Fitting a nanobody to a charged face of a cupin protein

A surface that mixes acidic, basic and hydrophobic side chains poses a chemical problem: a binder must cover the greasy parts while compensating polar groups for the water they lose. Here that surface belongs to a cupin type-2 domain-containing protein, and the binder is a nanobody. All structures and outcomes below are computed predictions, untested by experiment.

Target: MRDFPEFMKSSLNRISSKEQNTKDIEGYFYNGADGSQMAFWTCHSDRISKKHTHEFVEYMVCVSGQYTVIMNDKEYVLNPGDEILIPKGTEQWGKCIAGTRTIHAFGGKRIHGESES

Starting binder: EVQLVESGGGLVQPGGSLRLSCAASGRTDGIIFMAWYRQAPGKGRELVAGIYDDGDLDYADSVKGRFTISRDNAKNTLYLQMNSLRPEDTAVYYCVAVVYTRLRPGGSTVRRYIYWGQGTLVTVSS

A model of the two together, with the target as the first chain:
């Protein structure tokens, strides 16, 4: 399994499982200057995410393994190289097998990490 | 809403040891990462060691094998055991905590806050 890109492997860019809808995943995020956000995830075990929605569009690509997106009572199976667009405000959940890696591009910030106390 | 209080800094000879402590108080239930950073005169802040909420550790290459980070969750206290100290370890050491909150109950979007302590000076000289 390939490692995460060095440009995003800062300790402050690592995504905690508490911030995720799915347990036992490893992830890193990267912020675009335009307010967009990218994230890379690796699922270490077979997992099912909680139902969730975003206030922005989400693009997802499966890099390895298999990720299944469920939305509008339909299943969309993503094999490596497959992609999907998830419209803003769409209730979704998903399931993955161990070793699944995905790349996500958000049309907004999933994690607001630039704010100071 | 998290306060960090460092202690344990001081003057030590090369080869000596120090143990830094950082007590976290306030709304600590959202802490997802705690770390020690240091800043030497004329340099930027750099990560020394960090501990994630899942227990994974991160060490700067320059301190591996000499420094050990640990956390006492019952006391909300972060420790840094510094052994085999060298003059280049001289710096102000800062405790850092990253805290998350959800923007809406049950929502997937979160906000992070980064809290810094005031720093504790470590001087290593003969």

Numbering is sequential along each chain, with no antibody scheme. Each candidate makes replacements in the parent, the best binder so far, and these carry forward only if it becomes the new parent.

Problem. Does changing glycine 30 to asparagine and threonine 109 to aspartate improve recognition of the target?

Solution. Yes, predicted recognition improves, and this candidate becomes the parent. In the CDR3 loop, Thr109 rests against target Arg110, whereas Asp109 hydrogen-bonds to target His54, taking over from binder Ser108. In CDR1, Asn30 adds a glancing contact with target Lys18. Either replacement could be responsible.

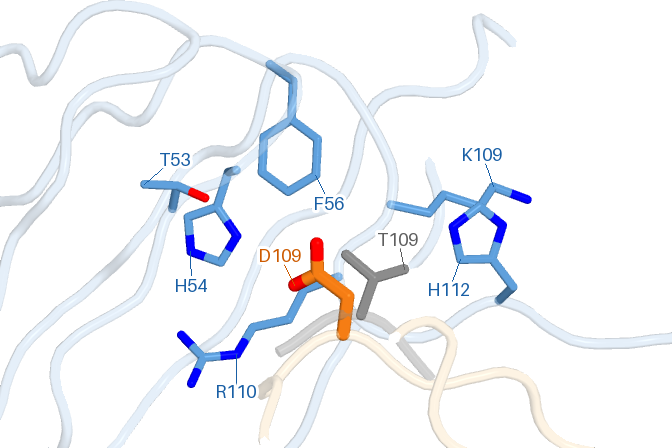
Threonine 109 (gray) to aspartate (orange), with target residues including His54 and Arg110 in blue. Throughout, dashed lines are the polar contacts of just the one model drawn; the description keeps to bonds found in a majority of the models.

Problem. How would changing proline 105 to glycine and aspartate 109 to threonine affect the interaction?

Solution. It is predicted to weaken. Position 109 trades its bond to target His54 for packing on target Arg110. Neither residue at 105 makes steady contact, though glycine might cost something by loosening CDR3.

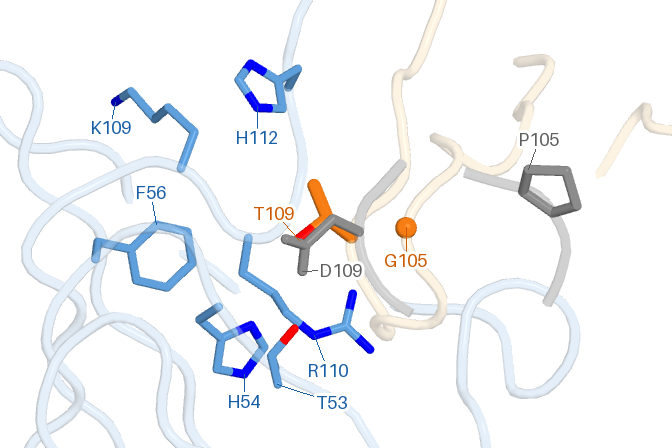
Aspartate 109 to threonine and proline 105 to glycine, with target His54 and Arg110.

Problem. Does changing isoleucine 32 to methionine and arginine 112 to tyrosine reduce binding?

Solution. Yes, predicted binding falls sharply. The parent's Ile32 lies against target Ser16 and Lys18. Its Arg112 forms a salt bridge with target Glu19 and hydrogen-bonds to the target backbone at Leu12 and Arg14. Tyrosine lacks that charge, but the candidate cannot be placed reliably, so its contacts are unknown.

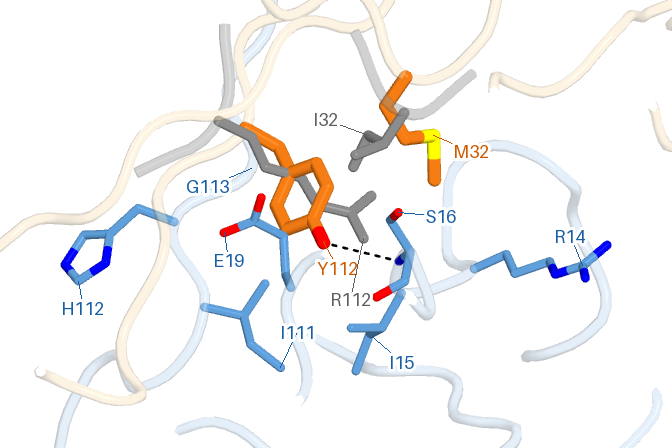
Arginine 112 to tyrosine and isoleucine 32 to methionine, with target Arg14, Ser16 and Glu19.

Problem. Suppose tyrosine 100 and valine 110 both change to tryptophan. What happens to binding?

Solution. It is expected to weaken. Trp100 keeps the packing on target Lys18 and Glu19. Trp110 keeps valine's contacts, reaches target Ile15 and hydrogen-bonds to target Glu19, but binder Arg102 loses its bond to the backbone of target Lys18. The added bulk may disturb the loop.

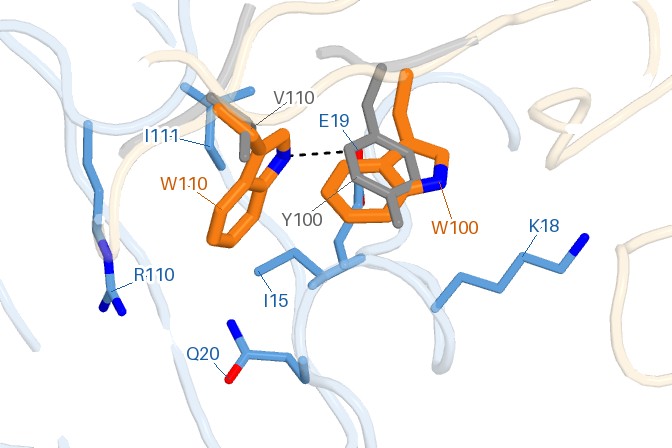
Valine 110 and tyrosine 100 to tryptophan, with target Ile15, Lys18 and Glu19.

Problem. Does changing tyrosine 52 to histidine and tyrosine 100 to phenylalanine improve recognition?

Solution. Yes, modelled recognition improves, giving a new parent. In CDR2, binder His52 still lies against target Ser11 and Arg14 but lacks tyrosine's hydrogen bonds to that serine. Phe100 keeps the packing on target Lys18 and Glu19, and binder Ser108 gains packing on target Gln20. These contacts do not clearly explain the gain.

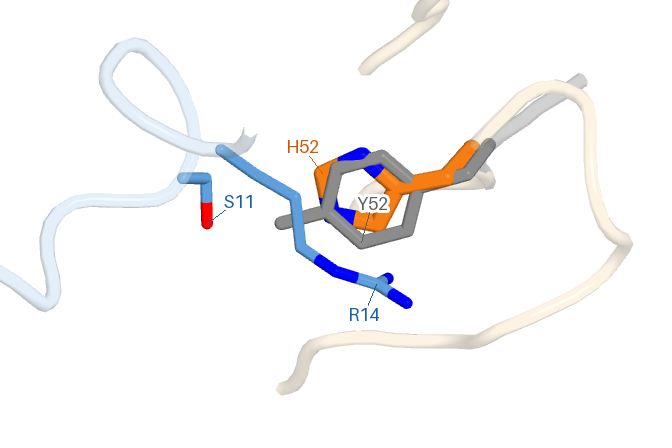
Tyrosine 52 to histidine, with target Ser11 and Arg14.

Problem. How would changing phenylalanine 33 to methionine and aspartate 53 to serine alter the interaction?

Solution. The computed interaction weakens. Met33 still touches target Ser11 and Leu12, and Ser53 still hydrogen-bonds to target Ser16. With the partners unchanged, the cost may lie in exchanging a rigid ring for a flexible chain, or in removing negative charge near target Lys18.

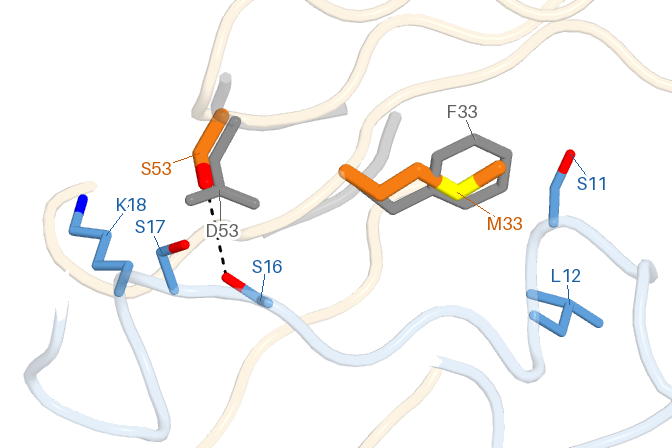
Phenylalanine 33 to methionine and aspartate 53 to serine, with target Ser11, Leu12 and Ser16.

Problem. Does changing valine 99 to serine and serine 108 to proline reduce binding?

Solution. No, predicted binding increases, and this candidate becomes the parent. Pro108 keeps a backbone hydrogen bond to target Gln20, gives up serine's bond to target Arg110, and nestles against that arginine and target His52. Binder Arg104 gains a bond to target Thr53. Proline may steady the loop, although position 99, without steady contact, could contribute indirectly.

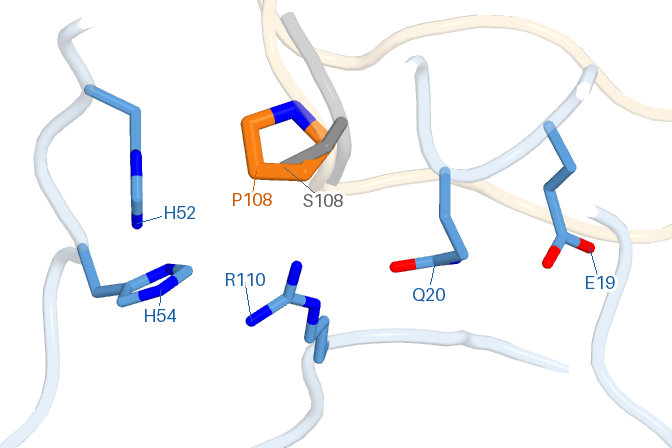
Serine 108 to proline, with target Gln20, His52 and Arg110.

Problem. Suppose phenylalanine 100 changes to tyrosine and aspartate 109 to threonine. What happens to binding?

Solution. Little change is predicted, so the parent stays. Either ring at 100 covers target Lys18 and Glu19. Thr109 exchanges the bond to target His54 for contact with target Arg110, suggesting that this bond is dispensable here.

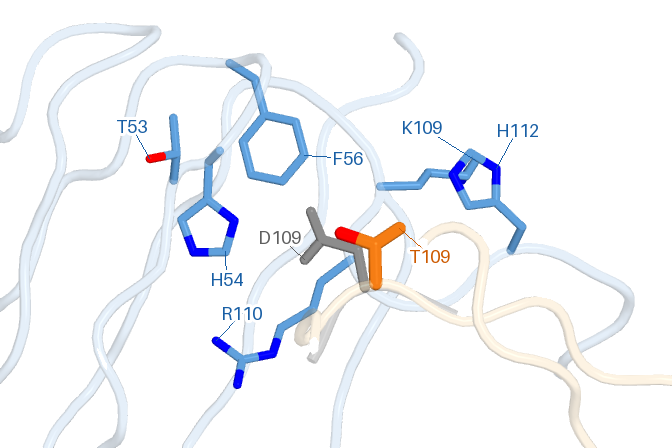
Aspartate 109 to threonine, with target His54 and Arg110.

Problem. Does changing isoleucine 32 to lysine and aspartate 56 to tryptophan confer better recognition?

Solution. No, predicted recognition worsens greatly. Lys32 touches target Glu19 but loses target Ser16, while Trp56 leans on target Arg14 without aspartate's salt bridge. Putting a charge in a packing position and removing an ion pair could both be costly.

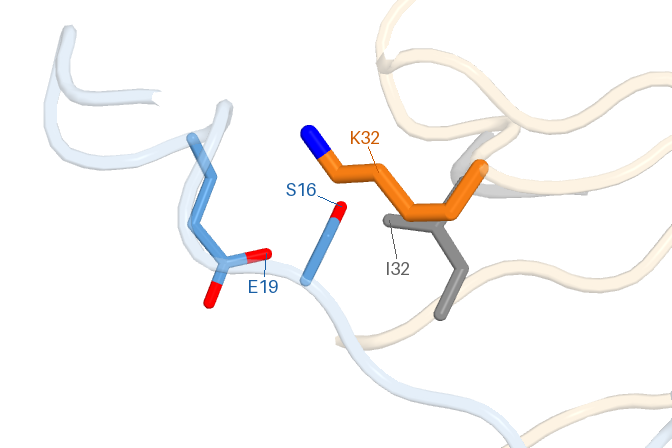
Isoleucine 32 to lysine, with target Ser16 and Glu19.

Problem. How would changing aspartate 109 to serine and valine 110 to threonine affect the interaction?

Solution. It is expected to stay about the same, and the parent remains. Ser109 loses the bond to target His54. Thr110, shaped like valine, trades packing on target Ile111 for a hydrogen bond to target Glu19 and preserves the backbone pairing with target Arg110 and His112.

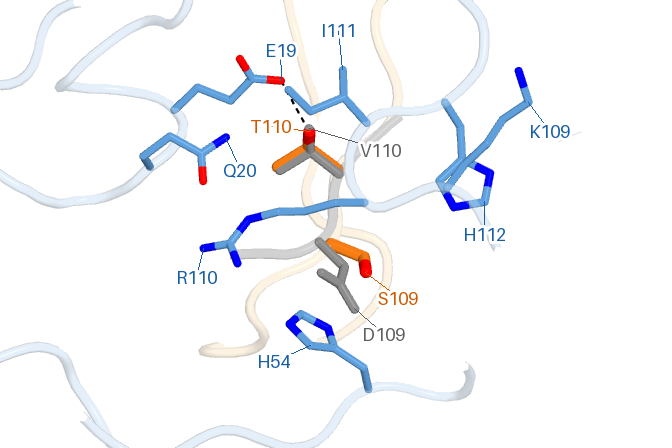
Valine 110 to threonine and aspartate 109 to serine, with target Glu19, His54 and Ile111.

Problem. Does changing aspartate 29 to isoleucine and isoleucine 32 to valine reduce binding?

Solution. Yes, modelled binding drops steeply. Ile29 keeps the backbone bond to target Lys18 but removes a negative charge beside it. The shorter Val32 touches target Lys18 and Glu19, leaving target Ser16. CDR3 also loses bonds to target Asn21 and Thr53, so the effect may spread beyond CDR1.

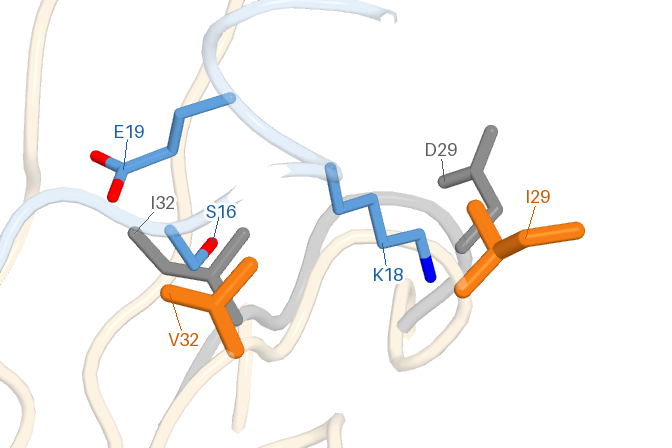
Isoleucine 32 to valine and aspartate 29 to isoleucine, with target Ser16, Lys18 and Glu19.

Problem. Suppose isoleucine 32 changes to threonine and histidine 52 to tyrosine. What happens to binding?

Solution. It is predicted to weaken greatly, although Tyr52 regains its hydrogen bonds to target Ser11. The smaller, polar Thr32 keeps target Ser16 but shifts from target Glu19 to Lys18, and CDR3 again loses its bonds to target Asn21 and Thr53. Isoleucine's particular shape may help seat the binder.

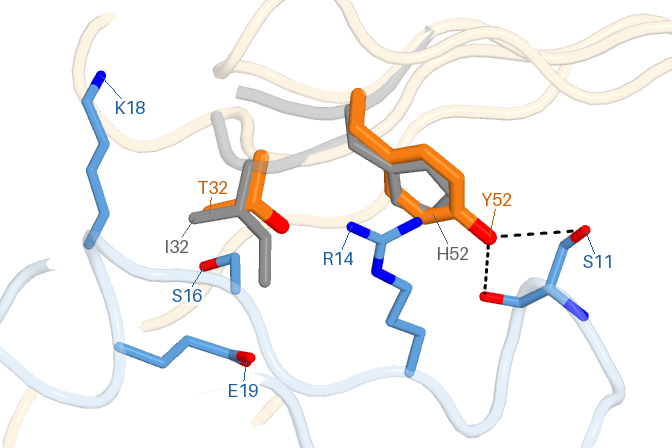
Histidine 52 to tyrosine and isoleucine 32 to threonine, with target Ser11, Ser16 and Lys18.

Problem. Does changing glycine 106 to asparagine and arginine 112 to tyrosine improve recognition?

Solution. No, computed recognition is far worse. Tyr112 still covers target Phe29 and Ile111, but offers target Glu19 a hydrogen bond in place of a salt bridge. It bonds to the target backbone at Ser16 instead of Leu12 and Arg14. Asn106 also loses glycine's backbone bond to target Asn21.

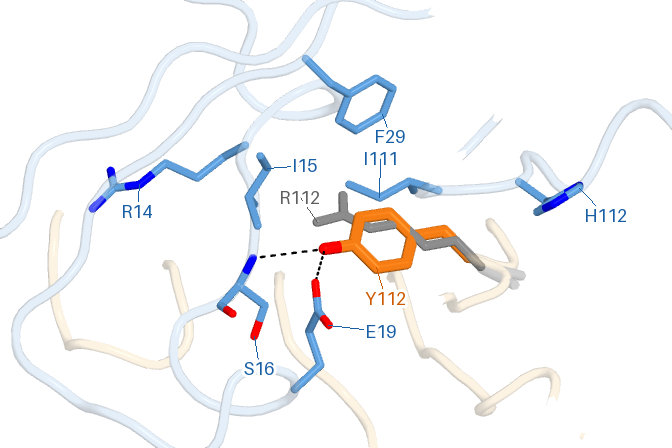
Arginine 112 to tyrosine, with target Glu19, Phe29 and Ile111.

Problem. How would changing aspartate 56 to glutamate and tyrosine 113 to histidine alter the interaction?

Solution. The predicted interaction hardly changes, so the parent stays. Glu56 touches target Arg14 without the salt bridge, and His113 loses tyrosine's contact with target Glu114. Neither lost contact appears essential, though the retained charge at 56 may still help.

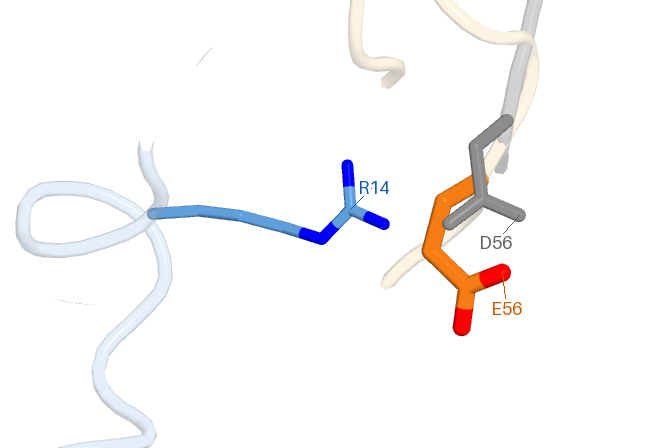
Aspartate 56 to glutamate, with target Arg14.

Problem. Does changing aspartate 53 and tyrosine 113 to asparagine reduce binding?

Solution. Yes, predicted binding declines. Asn53 keeps the hydrogen bond to target Ser16, while Asn113 loses contact with target Glu114. Since the previous candidate tolerates that loss, suspicion falls on the missing charge at 53, though nothing isolates it.

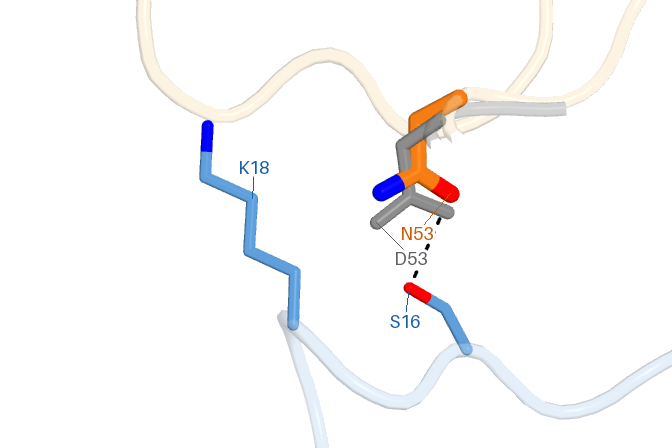
Aspartate 53 to asparagine, with target Ser16 and Lys18.

Problem. Suppose arginine 102 changes to tryptophan and isoleucine 114 to arginine. What happens to binding?

Solution. It is expected to weaken. Binder Arg102 hydrogen-bonds to the target backbone at Lys18 and Glu19, whereas Trp102 only rests against that glutamate. Arg114 merely grazes target Leu12, where isoleucine packs. Each replacement seems a poorer chemical match.

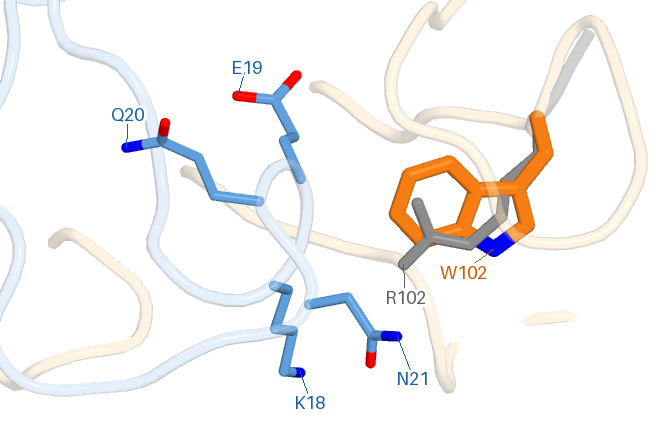
Arginine 102 to tryptophan, with target Lys18, Glu19 and Asn21.

Problem. Does changing glycine 106 and valine 110 to histidine improve recognition?

Solution. No, modelled recognition worsens. His110 keeps valine's contacts and adds a hydrogen bond to target Glu19, but His106 loses the backbone bond to target Asn21. The loop may need glycine's conformational freedom, or have little room for a ring at 110.

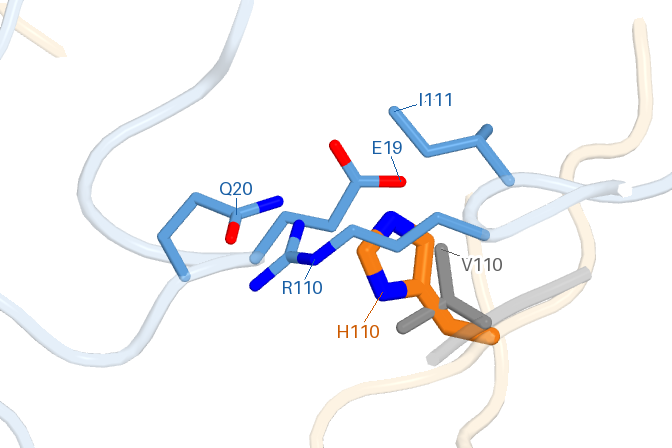
Valine 110 to histidine, with target Glu19, Arg110 and Ile111.

Problem. How would changing aspartate 54 to proline and arginine 112 to alanine affect the interaction?

Solution. It is predicted to weaken severely. The replacements remove the parent's salt bridges from Asp54 to target Arg14 and from Arg112 to target Glu19, and proline may also distort CDR2. No reliable bound arrangement emerges to show new contacts.

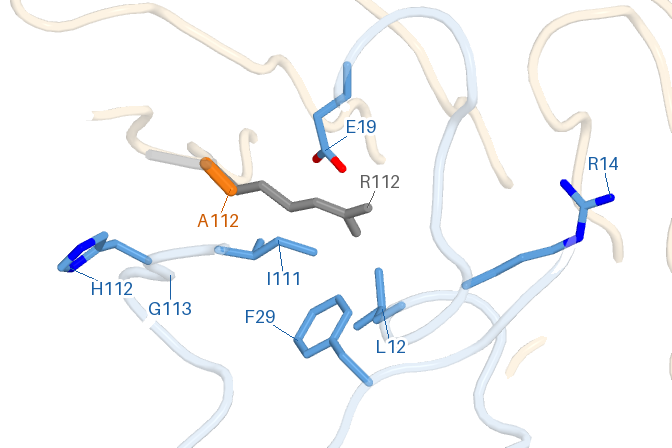
Arginine 112 to alanine, laid onto the parent's pose, with target Glu19, Phe29 and Ile111.

The best design carries Asn30, His52, Ser99, Phe100, Pro108 and Asp109. It is predicted to bind far better than the start, with a confidently modelled interface.

Best binder: EVQLVESGGGLVQPGGSLRLSCAASGRTDNIIFMAWYRQAPGKGRELVAGIHDDGDLDYADSVKGRFTISRDNAKNTLYLQMNSLRPEDTAVYYCVAVSFTRLRPGGPDVRRYIYWGQGTLVTVSS

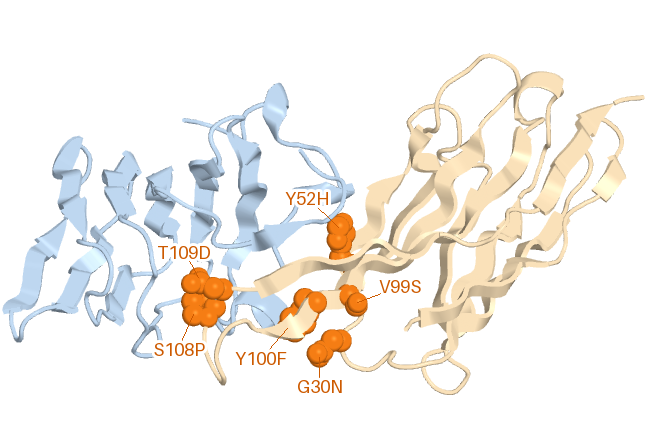
The whole complex, target pale blue and binder pale orange, with side chains that differ from the start as orange spheres.

The predictions favor a binder with arginine at 112, which combines a salt bridge to target Glu19, bonds to the target backbone and packing on target Phe29 and Ile111. They also favor isoleucine at 32, against target Ser16 and Glu19. Every candidate replacing either fares far worse, though always alongside a second replacement.

Around these, the predictions favor acidic binder residues at 29, 53, 54 and 56, facing the target's stretch from Arg14 to Lys18. They favor binder Phe33, His52 and Phe100 for packing, Arg102 for bonding to the target backbone, Gly106 and Pro108 in CDR3, and Ile114 against target Leu12. Binder position 110 suits a compact, branched side chain while its backbone pairs with the target, and positions 109 and 113 appear more tolerant. Avoid rings at 110, loss of the acidic charges, and judging a replacement by its added hydrogen bonds alone.